# Redesigning a minibinder for hypoxanthine phosphoribosyltransferase

The target is hypoxanthine phosphoribosyltransferase from Chloroflexota.

Target sequence: MGKYGFGPLADAPIEGTGKILFSEEVVQTRVEELAKEITKDYEGEEPVLIGVLRGVVVFMADLMRSIDLDLQIEFMEITHYGEETDGGIEVLRDSLTELKGKHVIIVEDIVDTGLTLRYLVEHLQAKEPASIKICTLLDKPVRRMAGIPIGYVGFEIPDEFLVGYGLDYMGKFRNLPHLAILNRTEPKAVPQR

Starting minibinder: QSVGGLTPEELRQRLYTELVQAAARAMREAEDDEDLQERVFEQFYEGLDAIDEFVDAVEAALQ

Computed backbone of the complex, before any changes:
């Protein structure tokens, strides 16, 4: 368990979910703290935030609104063919903004293995940005396979399957304003990527 | 060059900002309706493409 505990609705049932790990208030407060850190670190700059689709849209919308800087936003989408680790990665949508000389912040909703992130960093480095840093709402380092330093971490989480705030299970729960652990009565661990 | 005081890239950024904010609101208002959530994402992707095409056309007209 990270430094952020369960929310005020922890014992209230939510359809098909277990405990609320982070309440709406805790999530929003943490997003604001991340935004303040980024604002301070990039003062005088105009960073480019690159959201890695799909679930990140919710986090991206809140994060960008809270950063007190002129900034640019972009979106990328990456997929995997088959079940290979980093083989068969395809860029479905690439950045259209020229990144040469730009300060880039990759925005993710969750990082566990880090394989997609490693590929993305290498891909973007070829575009010669001035810098690349990573901001993730959720970090699940127990699942880590690729050692990529993460500059901004919202919450370090245990090896649990989380839903809410854009994260889904089978298309459900994305709309929850909080982050909850999926009910453990589901079978074996399901990758969240 | 500009249109209404915005360069093409500034226009793209303004439109992207509005689109992502609208998509996030729509997602928060979608219940456990998987079809609605997928339509929000589909429209978000289509919106990005439409913005890109519009901005490219504006840029070409300014040259």

All structures and binding outcomes here are computed predictions, with no measurement behind them.

## 1. F41L

Problem: Would dropping F41L, in the binder's second helix, from the panel mean missing a better binder?

Solution: Yes, it is predicted to bind better. Leucine rests against the target's R54 and R174, as phenylalanine did, and may fit their long side chains more comfortably than a rigid ring. Nearby, binder Q37 gains a hydrogen bond to the backbone of target R174, while binder Y45 loses one to target E77. This candidate becomes the parent sequence.

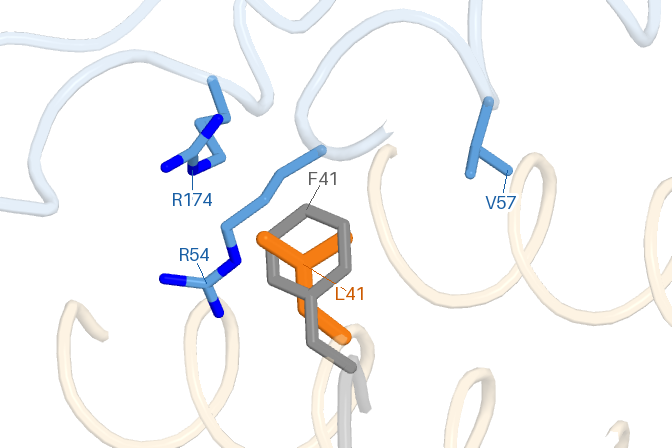
F41L beside target R54, V57 and R174, with the old side chain in gray, the new in orange and target residues in blue. In every panel, a dashed line is a polar contact in that particular model; the text follows the consensus of the predictions, so the two can differ.

## 2. L41Y

Problem: Could L41Y, at the same position, weaken the interaction?

Solution: Yes, predicted binding falls sharply. Leucine lies against target R54 and R174, whereas the tyrosine variant cannot be placed reliably. Since phenylalanine also trails leucine, aromatic bulk may suit this spot poorly, with tyrosine's hydroxyl adding to the problem. L41 stays.

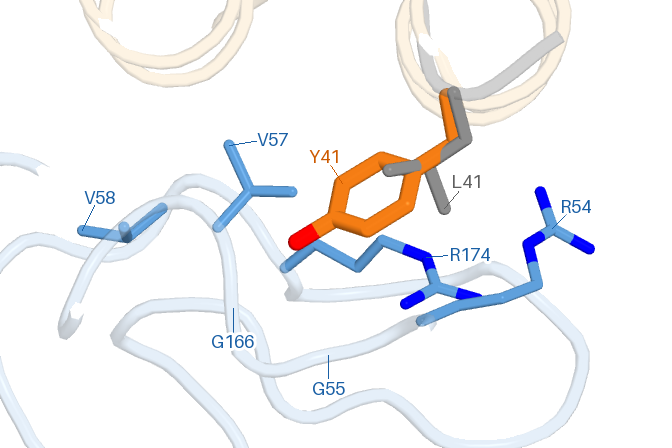
L41Y among target R54, V57, V58 and R174.

## 3. E38K and L41V

Problem: With E38K and L41V in the second helix, is binding tightened or loosened?

Solution: Loosened, according to the prediction. E38 forms a salt bridge with target R54, while the positively charged lysine finds no lasting partner. Valine still reaches target R54 and R174. The lost bridge is a plausible cause, but the shorter side chain at 41 could also contribute. Neither change is kept.

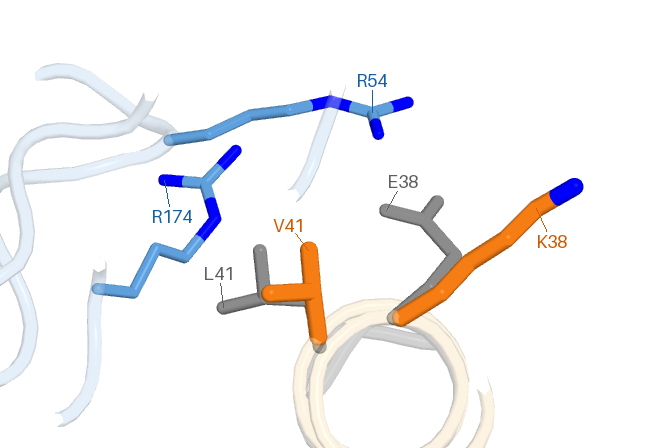
L41V and E38K with target R54 and R174.

## 4. R28D

Problem: Does R28D, in the first helix, make a poorer binder than the parent sequence?

Solution: Yes, a far poorer one in the model. Arginine pairs with the target's negatively charged D62, which aspartate would be expected to repel. The binder docks differently, with D28 against target P141, so R28 is retained.

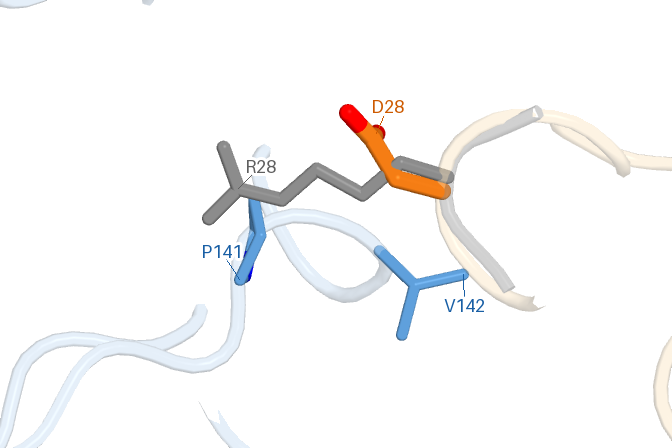
R28D near target P141 and V142, with the old binder overlaid on the new pose.

## 5. Q37V and L48M

Problem: Would skipping Q37V and L48M, both in the second helix, mean overlooking a better binder?

Solution: No, computed binding declines. Q37 hydrogen-bonds to target N175 and the backbone of F173 and R174; valine trades those bonds for nonpolar contact with R174 and N175. Methionine keeps leucine's target partners, F75 and R93, though its flexible chain may fit differently. This candidate cannot separate the two effects, and the parent sequence stands.

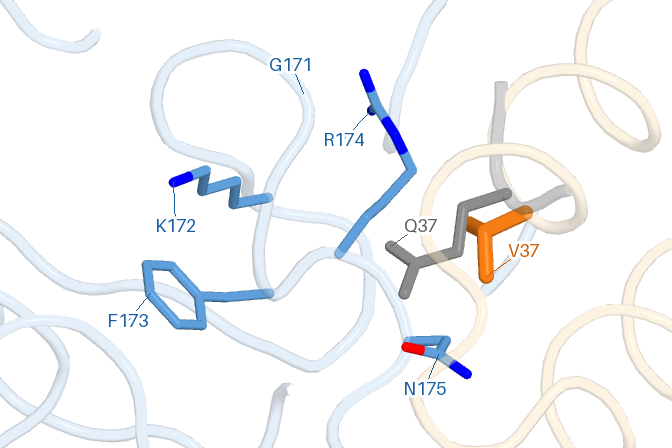
Q37V beside the target loop from G171 to N175.

## 6. E31H and E34W

Problem: Could E31H in the binder's connecting loop, plus E34W in its second helix, weaken the interaction?

Solution: Unlikely; predicted binding stays similar. Binder residue 31 bonds to target N175 through its backbone, which histidine supplies just as well. Tryptophan keeps E34's contact with target K172 and adds F173, with no evident net benefit. The pair is not adopted.

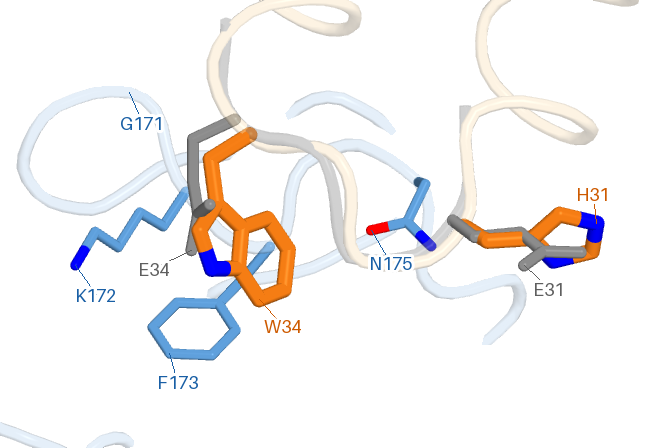
E34W and E31H with target G171, K172, F173 and N175.

## 7. T17G and Q37V

Problem: Do T17G in the first helix and Q37V in the second tighten or loosen binding?

Solution: They tighten it, by the look of the model. Threonine leans on target M64, whereas glycine only grazes M64 and I73. Valine again replaces glutamine's hydrogen bonds with packing against target R174 and N175.

Meanwhile, the backbone of binder M27 gains a hydrogen bond to target N175, and binder E34 gains one to the backbone of target F173, although binder E38 loses its bridge to target R54. Either change could be responsible, and both enter the parent sequence.

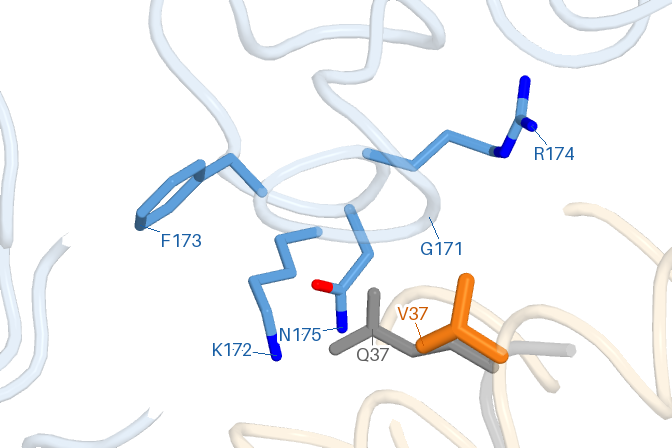
Q37V with target G171, K172, F173, R174 and N175.

## 8. V37Q

Problem: Is the V37Q variant, which restores glutamine but keeps G17, a poorer binder than the parent sequence?

Solution: Yes, it is predicted to be poorer. Glutamine recovers hydrogen bonds to target R174 and N175, but the bonds just gained by binder M27 and E34 disappear. This isolates a benefit from valine, whose compact shape may let its neighbors settle against the target loop. It also casts suspicion on L48M in candidate 5, although that design still had T17. V37 stays.

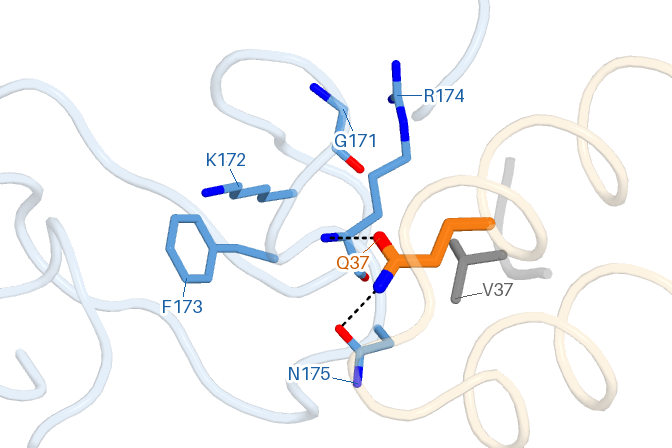
V37Q alongside target residues G171 through N175.

## 9. D32N and D33T

Problem: If the loop changes D32N and D33T were left off the panel, would a better binder be missed?

Solution: No, predicted binding drops steeply. In the parent sequence, D32 only brushes target K3 and Y4, and D33 has no consistent partner. The variant binds in another arrangement, with N32 unengaged and T33 against target V58 and N175. The sparse original contacts do not explain so large a loss. Both aspartates remain.

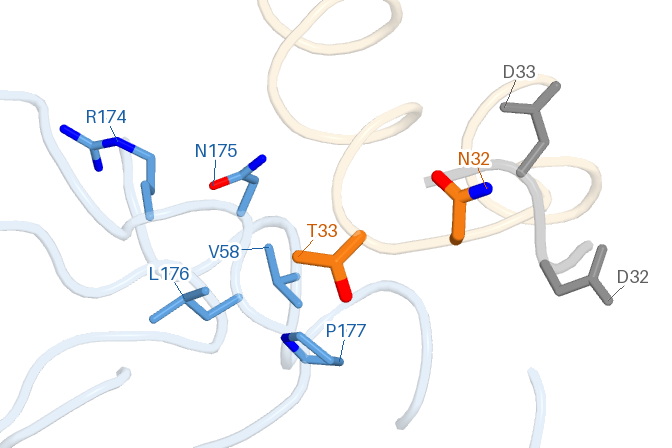
D33T and D32N near target V58, R174 and N175, with the old binder superimposed on the new pose.

## 10. E9Y and D32W

Problem: Might E9Y in the first helix and D32W in the loop weaken the interaction?

Solution: Yes, they are expected to weaken it greatly. E9 hydrogen-bonds to target T97, and D32 sits at the fringe near target K3 and Y4. With large aromatic residues at both positions, no trustworthy complex emerges, so contacts cannot show which is at fault. Both are discarded.

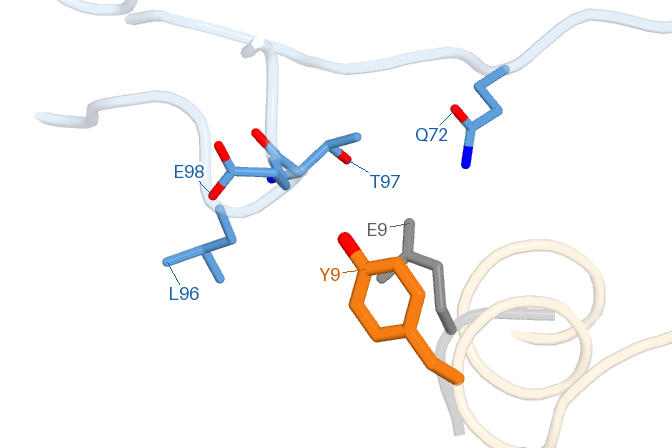
E9Y near target Q72, L96, T97 and E98, with the variant overlaid on the earlier pose.

## 11. M27E

Problem: With M27E in the first helix, is binding tighter or looser?

Solution: Much looser, as modelled. Methionine nestles against target V58 and R174 while its backbone bonds to N175. Glutamate probably makes a poor substitute because burying a charge beside valine is costly. The binder relocates, leaving E27 by target V142, P158 and the similarly charged D159. M27 is kept.

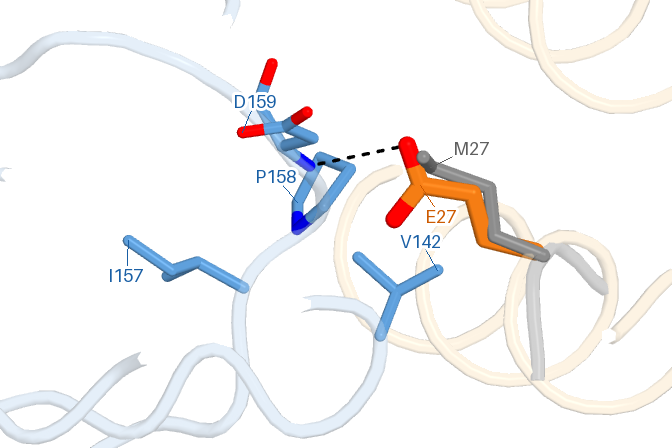
M27E with target V142, I157, P158 and D159, the old binder laid over the new pose.

## 12. D32F and D49I

Problem: Is a candidate with D32F in the loop and D49I in the second helix a poorer binder than the parent sequence?

Solution: Yes, far poorer by prediction, and its placement is uncertain. Isoleucine cannot reproduce D49's salt bridge to target R93. However, every candidate so far that replaces D32 has fared badly, despite its faint contact with target K3 and Y4, so phenylalanine may share the blame. Neither change carries forward.

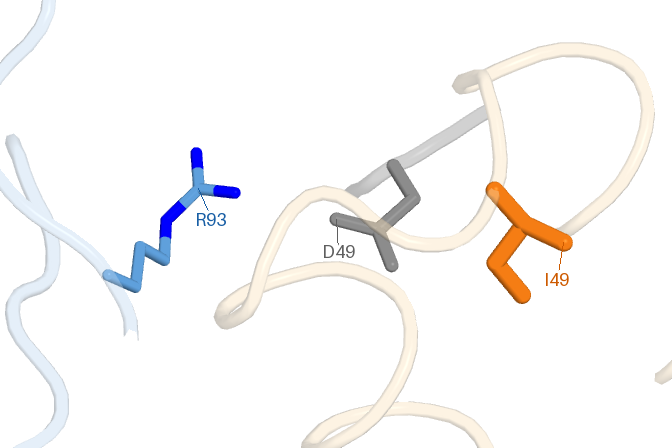
D49I beside target R93, with the variant superimposed on the earlier pose.

## 13. G17V

Problem: Would passing over G17V, in the first helix, mean missing a better binder?

Solution: No, computed binding is about the same. Valine makes fuller contact with target M64 and I73, which glycine scarcely reaches. Those hydrophobic neighbors suit valine chemically, yet the added contact brings no clear gain, suggesting that this position carries little of the interface. G17 stays.

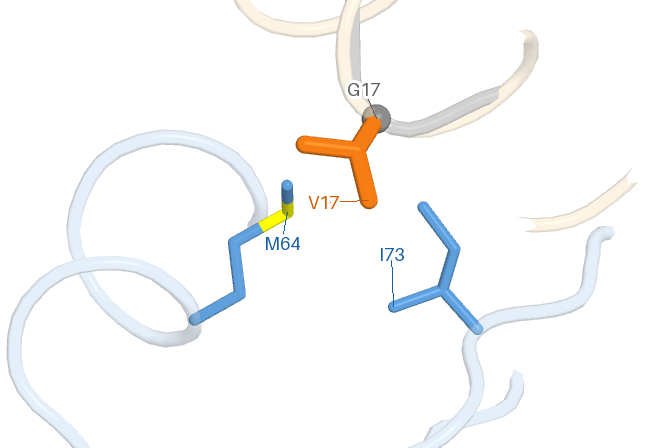
G17V next to target M64 and I73.

## 14. E9H and E38W

Problem: Could E9H in the first helix, together with E38W in the second, weaken the interaction?

Solution: Yes, and the predicted loss is large. Histidine swaps E9's hydrogen bond to target T97 for one to Q72. E38, though near the target's acidic D168, now touches G171 and forms a salt bridge with R174; tryptophan merely skims target R54. The binder shifts, and its M27 loses the backbone bond to target N175. Losing the bridge may matter, but neither change is isolated or kept.

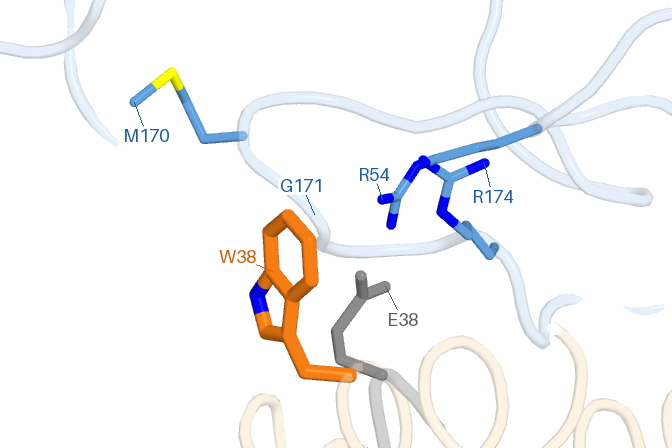
E38W among target R54, M170, G171 and R174.

## 15. V20F and E38Y

Problem: With V20F in the first helix and E38Y in the second, does binding tighten or loosen?

Solution: It loosens severely in the prediction, which yields no dependable complex. V20 fits against target A61 and F75, where phenylalanine may be too large. Tyrosine also lacks the charge that pairs E38 with target R174. Either could account for the result, and the parent sequence is unchanged.

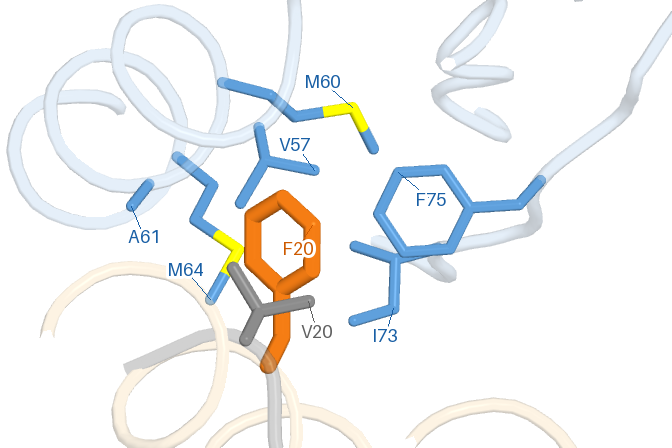
V20F amid target V57, A61, M64 and F75, with the variant placed on the earlier pose.

## 16. E31R and E38Q

Problem: Do E31R in the loop and E38Q in the second helix give a poorer binder than the parent sequence?

Solution: Yes, modelled binding is weaker. Arginine preserves the backbone bond to target N175, while glutamine reduces E38's salt bridge with target R174 to a glancing contact. Because glutamine is nearly glutamate's size, this hints that charge matters at 38, although the charge reversal at 31 could contribute. Both glutamates stay.

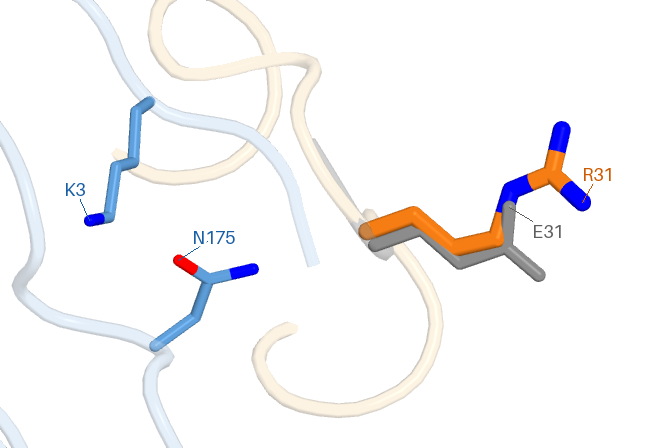
E31R with target K3 and N175.

## 17. Q21R and E34K

Problem: Would omitting Q21R in the first helix and E34K in the second mean missing a better binder?

Solution: No, predicted binding is far worse. Q21 hydrogen-bonds to target R65 and the backbone of A61, while E34 pairs with target K172 and bonds to the backbone of F173. The variant sits differently, and neither new residue holds a partner. Repulsion from the target's positive R65 and K172 is a plausible reason. The pair is set aside.

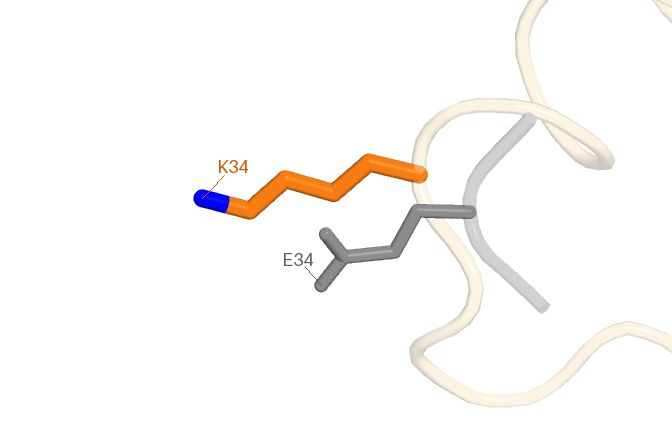
E34K with the old binder overlaid on the new pose and no target residue near enough to draw.

## 18. L41G and L48F

Problem: Might L41G and L48F, both in the second helix, weaken the interaction?

Solution: Yes, drastically in the model, which finds no convincing way to dock the binder. Glycine removes the side chain that meets target R174 and may destabilize the helix. Phenylalanine could crowd L48's place against target F75 and R93. Their effects cannot be separated, and both leucines remain.

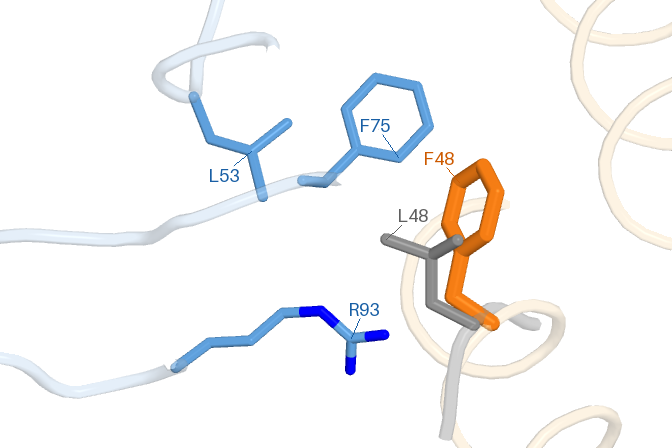
L48F near target L53, F75 and R93, with the variant laid over the earlier pose.

## The resulting design

The best design is candidate 7, carrying T17G, Q37V and F41L. It is predicted to bind far better than the starting minibinder, and its interface is modelled with confidence.

Final sequence: QSVGGLTPEELRQRLYGELVQAAARAMREAEDDEDLVERVLEQFYEGLDAIDEFVDAVEAALQ

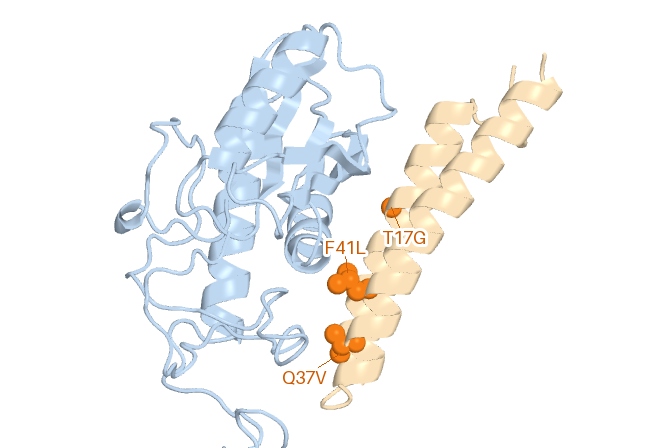
The whole final complex, with the target in pale blue, the binder in pale orange and side chains that differ from the start as orange spheres.

## What this target wants from a binder

The predictions favor nonpolar, nonaromatic side chains around the target's R174. Binder M27, V37 and L41 all gather there, and each has support from a single change: methionine outperforms glutamate, valine outperforms glutamine, and leucine outperforms both phenylalanine and tyrosine.

Acidic residues appear to suit the target's basic ones. Binder E34 pairs with target K172, E38 with target R174, and D49 and D52 with target R93. Candidates replacing E38 or D49 all lose predicted affinity, though always alongside another change, while position 34 tolerates tryptophan in one pairing.

The rest of the modelled interface is less tested. Binder Y16, V20, F44, Y45 and L48 cover a hydrophobic surface that includes target L53, V57, A61, I73 and F75. Binder E9, Q13 and Q21 supply polar side chains for hydrogen bonds. Position 31 bonds through its backbone, and position 17 accepts glycine or valine.

The predictions argue against acidic residues at binder positions 27 and 28, even though R28 ends up near the target's like-charged R65, and against aromatic rings at 41. More tentatively, they favor keeping the loop's D32 and avoiding extra bulk at 20 and 48 or positive charge at 21, 34 and 38.